Scientist: The surface this binder covers combines a helix, some neighbouring strands and a short helical turn, with nonpolar side chains flanked by charged ones. It belongs to a poly [ADP-ribose] polymerase from Percomorphaceae, and the sequence may be just one domain.

The target is: VKGTDFSSYQKPNSERYVMYHGTTRKNAQSIMASGFRQSAGGMLGRGVYLSRDLQKASRYPLNYPDWDKVVLKVVVNVGEVVVINYQHHPLQKTWHDAGYDTAWVPPNCGMVRSGLEENCVWDPNRIQIIKAIEPQPVPHGYGAYGYK

The starting minibinder, of 71 residues, is: GFSAAFLLILRLLLEAPSDRAFMRVWSLSGTVTFTPEEKAALLSVFFDNFDRSRARKAARRAQGLPPDDDQ

How do they meet?

Colleague: Mostly through the binder's third helix, with a little help from its second. Every structure and binding outcome here is a computed prediction rather than a measurement. Each design is compared with the template, meaning the best design so far.

Scientist: Does p.Phe47Met, in the third helix, weaken or strengthen the association?

Colleague: It is predicted to weaken it. The binder's Phe47 rests against target Arg25, Ala28, Gln29, Met32 and Ala132, spanning helix and strand. With methionine, the binder has no reliable placement. A flexible chain probably fills that space less well than a broad ring.

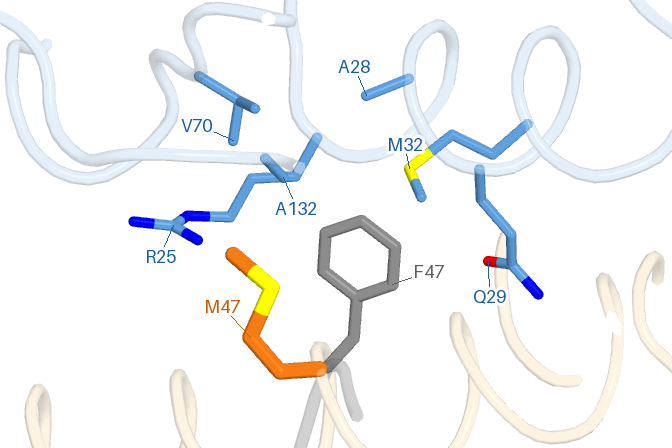
The p.Phe47Met site, with the old side chain gray, the new one orange and target residues, including Arg25, Met32 and Ala132, blue. Dashes in these pictures mark polar contacts in a single prediction; the discussion ignores those that don't recur across predictions.

Scientist: Is the effect of p.Arg54Gln on affinity positive, negative or null?

Colleague: Negative, by prediction. Farther along the same binder helix, Arg54 hydrogen-bonds to the target backbone at Asp66, Trp67 and Lys69 and touches Trp67 and Glu134. The variant's contacts are uncertain, but glutamine is shorter and neutral, so it may lack the reach and charge this site suits.

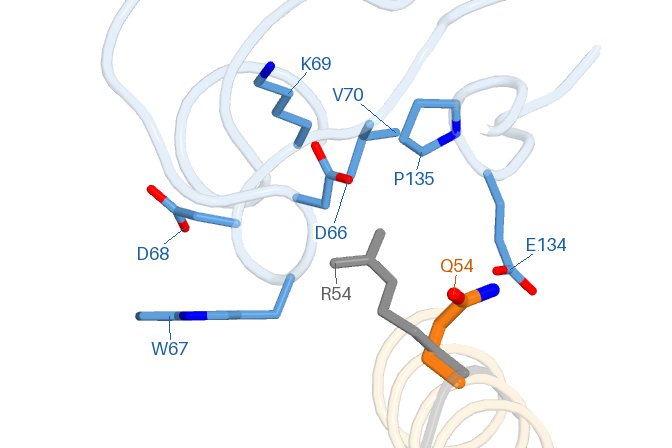
The p.Arg54Gln variant laid onto the template's pose, near target Asp66, Trp67, Lys69 and Glu134.

Scientist: Will the target be bound less tightly after p.Asp51Glu?

Colleague: Yes, that is the expectation. Asp51, on the binder's third helix, forms a salt bridge with target Arg25. Glutamate keeps the charge, yet no convincing complex emerges. Its extra methylene may put the carboxylate in a less useful place.

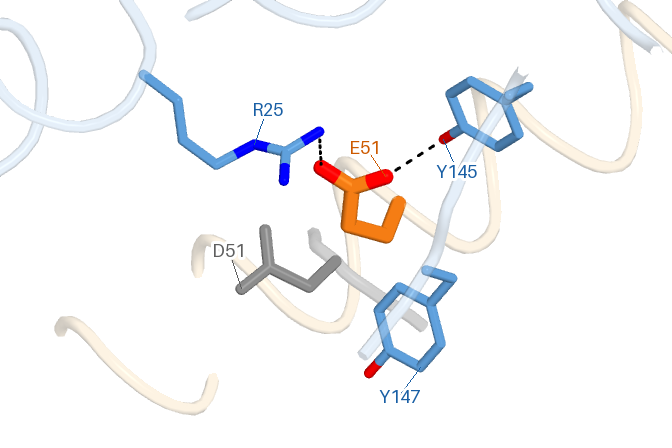
The p.Asp51Glu site with target Arg25, Tyr145 and Tyr147.

Scientist: After p.Lys39Arg, how well does this binder bind?

Colleague: About as well as before, the prediction suggests, so the template keeps lysine. Early in the third helix, Lys39 lies against target Ala33 and hydrogen-bonds to the backbone of Met32 and Ala33. Arginine only grazes Ala33, which suggests those hydrogen bonds are dispensable if a long, positive side chain remains.

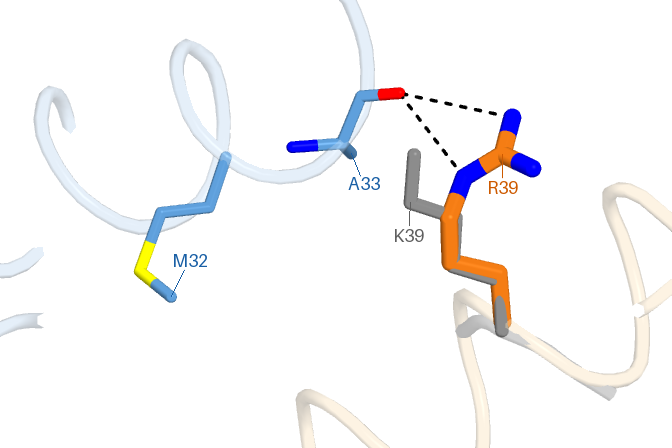
The p.Lys39Arg site with target Met32 and Ala33.

Scientist: Is the p.Lys39Tyr variant a stronger binder?

Colleague: No, it is modelled as weaker. Where lysine reaches the end of the target helix at Met32 and Ala33, tyrosine leaves the docking unresolved. Exposed carbonyls at a helix end tend to favor positive groups, which could explain why arginine is tolerated and a neutral ring is not.

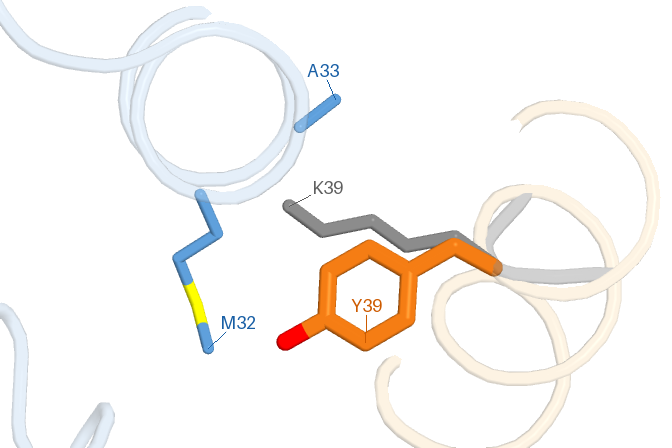
The p.Lys39Tyr variant laid onto the template's pose, beside target Met32 and Ala33.

Scientist: Is p.Arg54Glu a gain-of-affinity edit?

Colleague: No, it reduces predicted affinity, and no dependable arrangement replaces the old one. Glutamate cannot donate arginine's hydrogen bonds to the target backbone. It would also bring negative charge near target Glu134, where repulsion is plausible.

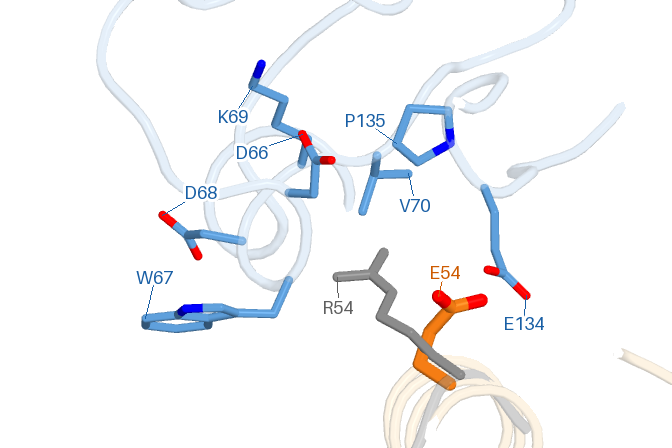
The p.Arg54Glu variant laid onto the template's pose, near target Asp66, Trp67, Lys69 and Glu134.

Scientist: Does p.Phe46Met strengthen the association or weaken it?

Colleague: It weakens the computed association. Phe46, in the binder's third helix, leans on target Ala132, whereas the methionine variant cannot be placed with confidence. Both are nonpolar, so the ring's shape or stiffness may matter more than its modest contact suggests.

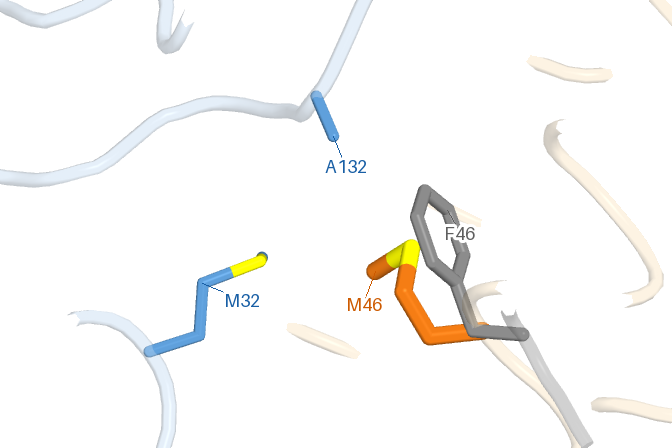
The p.Phe46Met site with target Met32 and Ala132.

Scientist: In the second helix, is the effect of p.Trp26Val positive, negative or null?

Colleague: The predicted effect is negative. The binder's Trp26 only brushes target Met32, yet with valine the whole docking becomes doubtful. That contact does not explain the loss. Perhaps the large ring supports the binder's own fold.

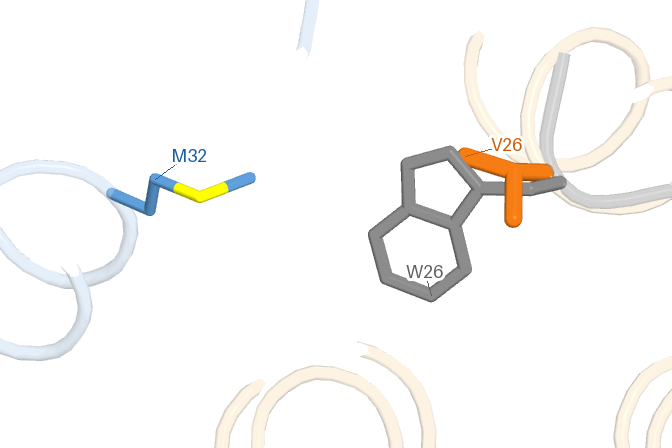
The p.Trp26Val variant laid onto the template's pose, near target Met32.

Scientist: Will the target be held less tightly after p.Asp51Tyr?

Colleague: Yes, less tightly in the prediction. Tyrosine cannot form aspartate's salt bridge with target Arg25, and the binder finds no clear seat. Taken with the glutamate result, this suggests the position needs both negative charge and a short side chain.

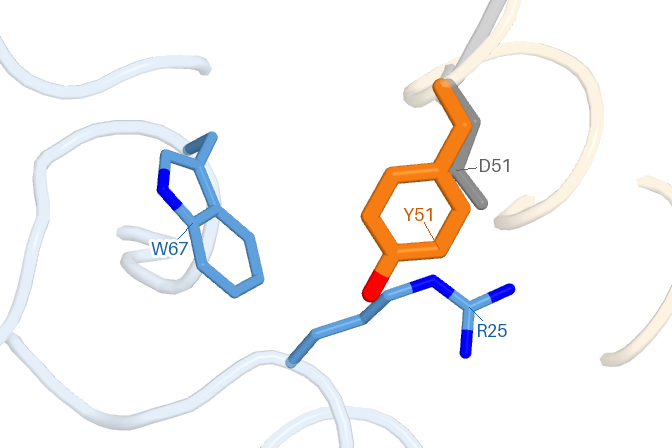
The p.Asp51Tyr variant laid onto the template's pose, near target Arg25 and Trp67.

Scientist: How well does the binder bind after p.Gly30Leu?

Colleague: It is expected to bind far better, and this design becomes the template. Gly30, in the binder's second helix, has no consistent contact, while leucine settles against target Ile130. Elsewhere, binder Trp26 gains a hydrogen bond to the Ile130 backbone, and binder Phe46 reaches target Lys131. Binder Arg54 gains a salt bridge with target Glu134 but stops leaning on Trp67. Leucine probably helps by covering nonpolar surface, and may also steady the helix, since glycine is a poor helix former.

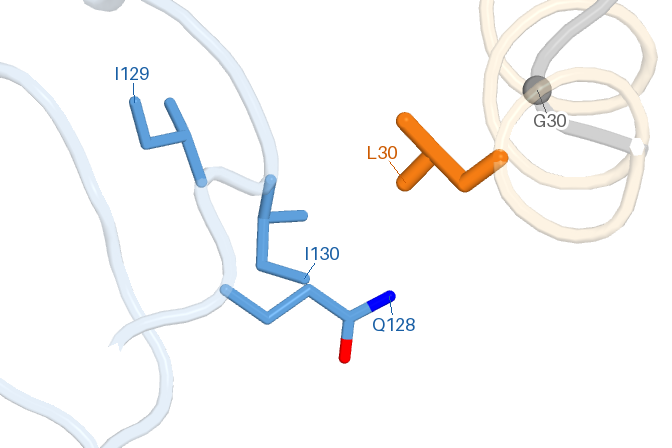
The p.Gly30Leu site with target Gln128, Ile129 and Ile130.

Scientist: On that template, does p.Arg54Gly give a stronger binder?

Colleague: No, a far weaker one is predicted. Arginine here hydrogen-bonds to the backbone of target Trp67 and Lys69 and pairs with Glu134. Glycine has no side chain for either job, and the complex becomes ill-defined. Like glutamine and glutamate, it points to a need for arginine's long, positive, hydrogen-donating side chain.

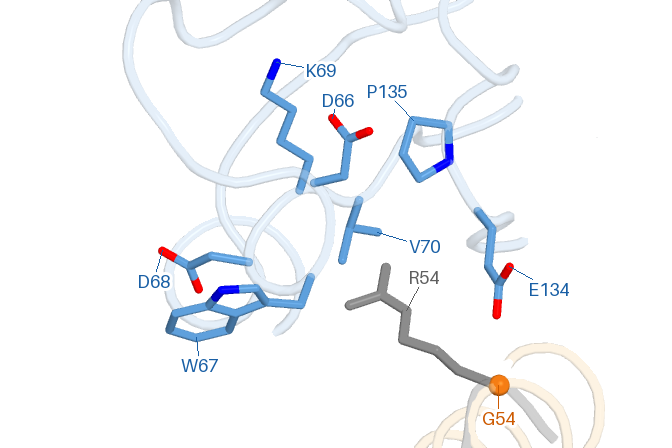
The p.Arg54Gly site with target residues including Trp67, Lys69 and Glu134.

Scientist: Does p.Phe47Tyr bring a gain of affinity?

Colleague: No, computed affinity is about unchanged, and phenylalanine stays. The binder sits differently, though. The ring leaves target Ala28, Gln29 and Met32 and lies against Val70, Ala132, Ile133 and Glu134. Tyrosine hydrogen-bonds to target Arg25 and Glu134 and to the backbone of Ile133 and Glu134. These polar contacts may offset the lost packing, so a similar outcome need not mean a similar interface.

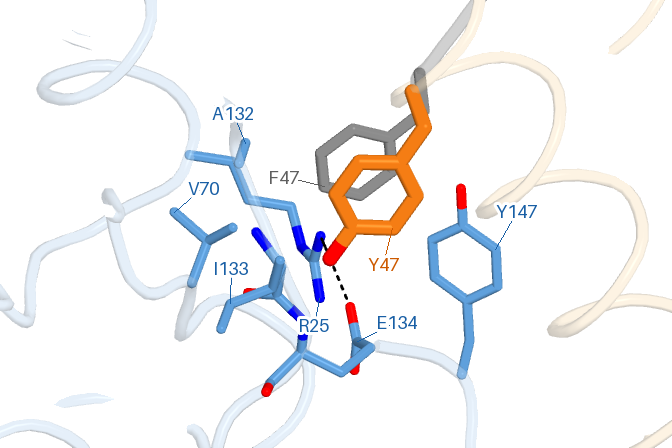
The p.Phe47Tyr site, with the template laid onto the variant's pose, near target Arg25, Val70, Ile133 and Glu134.

Scientist: Does p.Lys39Met weaken or strengthen the association?

Colleague: It is predicted to weaken it greatly. In this template, lysine touches target Ala33 and hydrogen-bonds to the Met32 backbone, while methionine yields no trustworthy complex. Methionine is also long and flexible, so the missing charge is the likely cause, in keeping with the arginine and tyrosine designs.

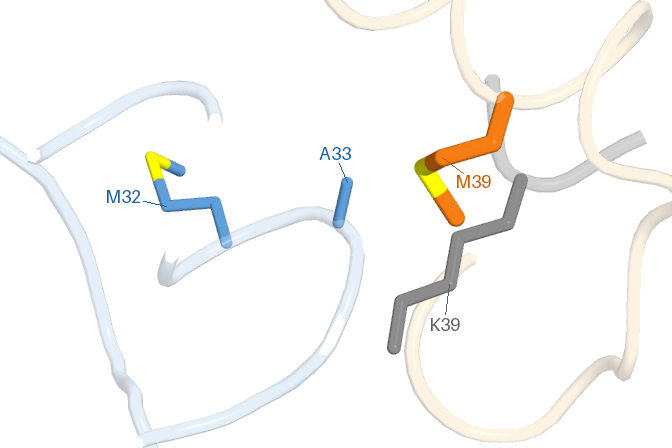
The p.Lys39Met site with target Met32 and Ala33.

Scientist: Is p.Met23Asp positive, negative or null for affinity?

Colleague: Positive, as modelled, and it joins Leu30 in the template. Met23, on the binder's second helix, simply rests against target Lys131. Aspartate makes a salt bridge with it, and answering that lysine's charge seems more useful than touching it with a nonpolar chain.

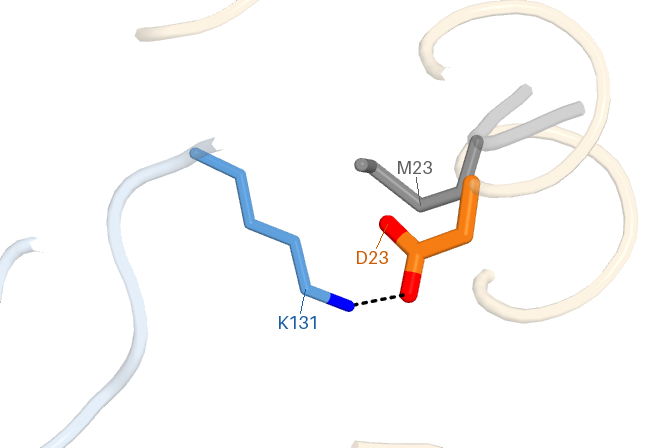
The p.Met23Asp site with target Lys131.

Scientist: Will the target be bound less tightly after p.Phe50Ile?

Colleague: Yes, the predicted loss is large. Phe50, in the binder's third helix, covers target Val70, Ala132, Ile133 and Glu134. Isoleucine keeps only Glu134, and the binder shifts. Its Trp26 moves its backbone hydrogen bond from target Ile130 to Ala132, its Ser27 hydrogen-bonds to target Lys131, and its Leu30 touches that lysine too. Meanwhile, binder Leu43 loses target Ala33, and binder Phe46 loses target Met32. The new contacts apparently cannot replace a flat ring spread over the strands.

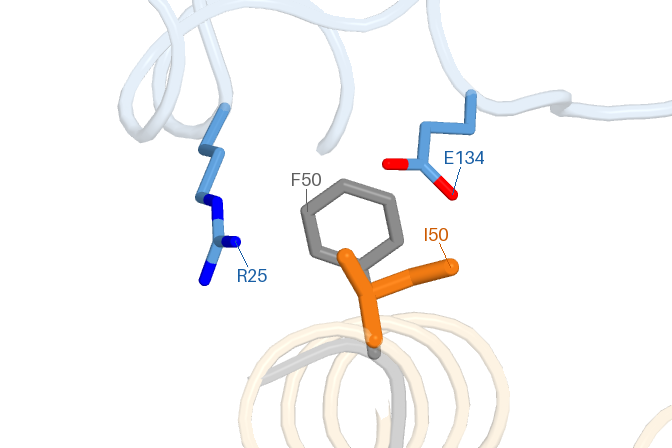
The p.Phe50Ile site, with the template laid onto the variant's pose, near target Arg25 and Glu134.

Scientist: After p.Leu43Val, how well does it bind?

Colleague: Better than before, by prediction, so the edit is carried forward. Leu43, in the binder's third helix, contacts target Met32 and Ala33. Valine keeps both and adds Gln29, while binder Trp26 now settles on Met32. The smaller side chain may let the helices fit more closely.

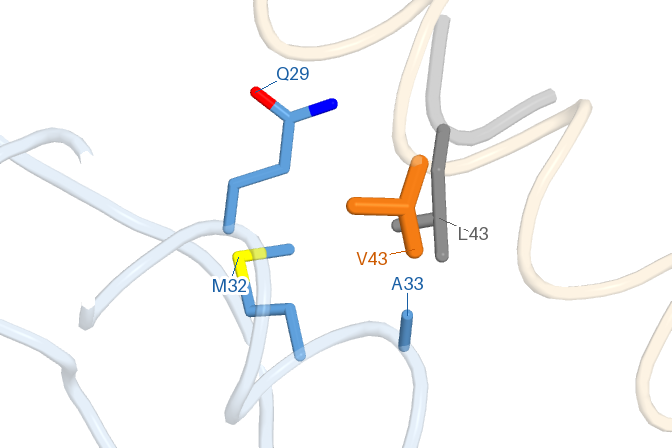
The p.Leu43Val site with target Gln29, Met32 and Ala33.

Scientist: Which design is best overall?

Colleague: The one carrying p.Met23Asp/p.Gly30Leu/p.Leu43Val. It is predicted to bind far better than the start, with a confidently modelled interface.

Its sequence is: GFSAAFLLILRLLLEAPSDRAFDRVWSLSLTVTFTPEEKAALVSVFFDNFDRSRARKAARRAQGLPPDDDQ

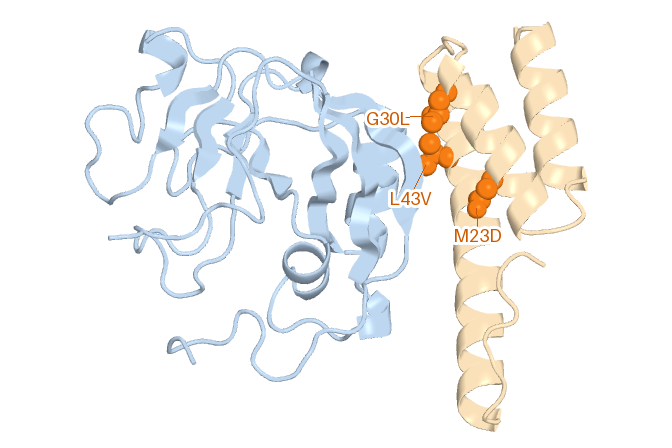
The whole final complex, with the target pale blue, the binder pale orange and the side chains of p.Met23Asp/p.Gly30Leu/p.Leu43Val as orange spheres.

Scientist: So what does this target want from a binder?

Colleague: The predictions favor an aromatic centre, with binder Phe46, Phe47 and Phe50 covering the surface around target Met32, Val70 and Ala132. Tyrosine is tolerated at 47, though in a different pose. Around that centre, they favor a compact valine at 43 against the target helix, leucine at 30 on target Ile130, and tryptophan at 26 bonding to that residue's backbone.

At the edges they favor matched charges: binder Asp23 for target Lys131, binder Asp51 for target Arg25, and binder Arg54 for target Glu134 and the backbone of Trp67 and Lys69. Binder position 39 does best with lysine or arginine, even though Lys39 only touches target Ala33 in the final design. The predictions argue against replacing the rings with nonaromatic chains, leaving glycine at 30, removing the positive charge at 39 or 54, and lengthening Asp51, even when its charge is kept.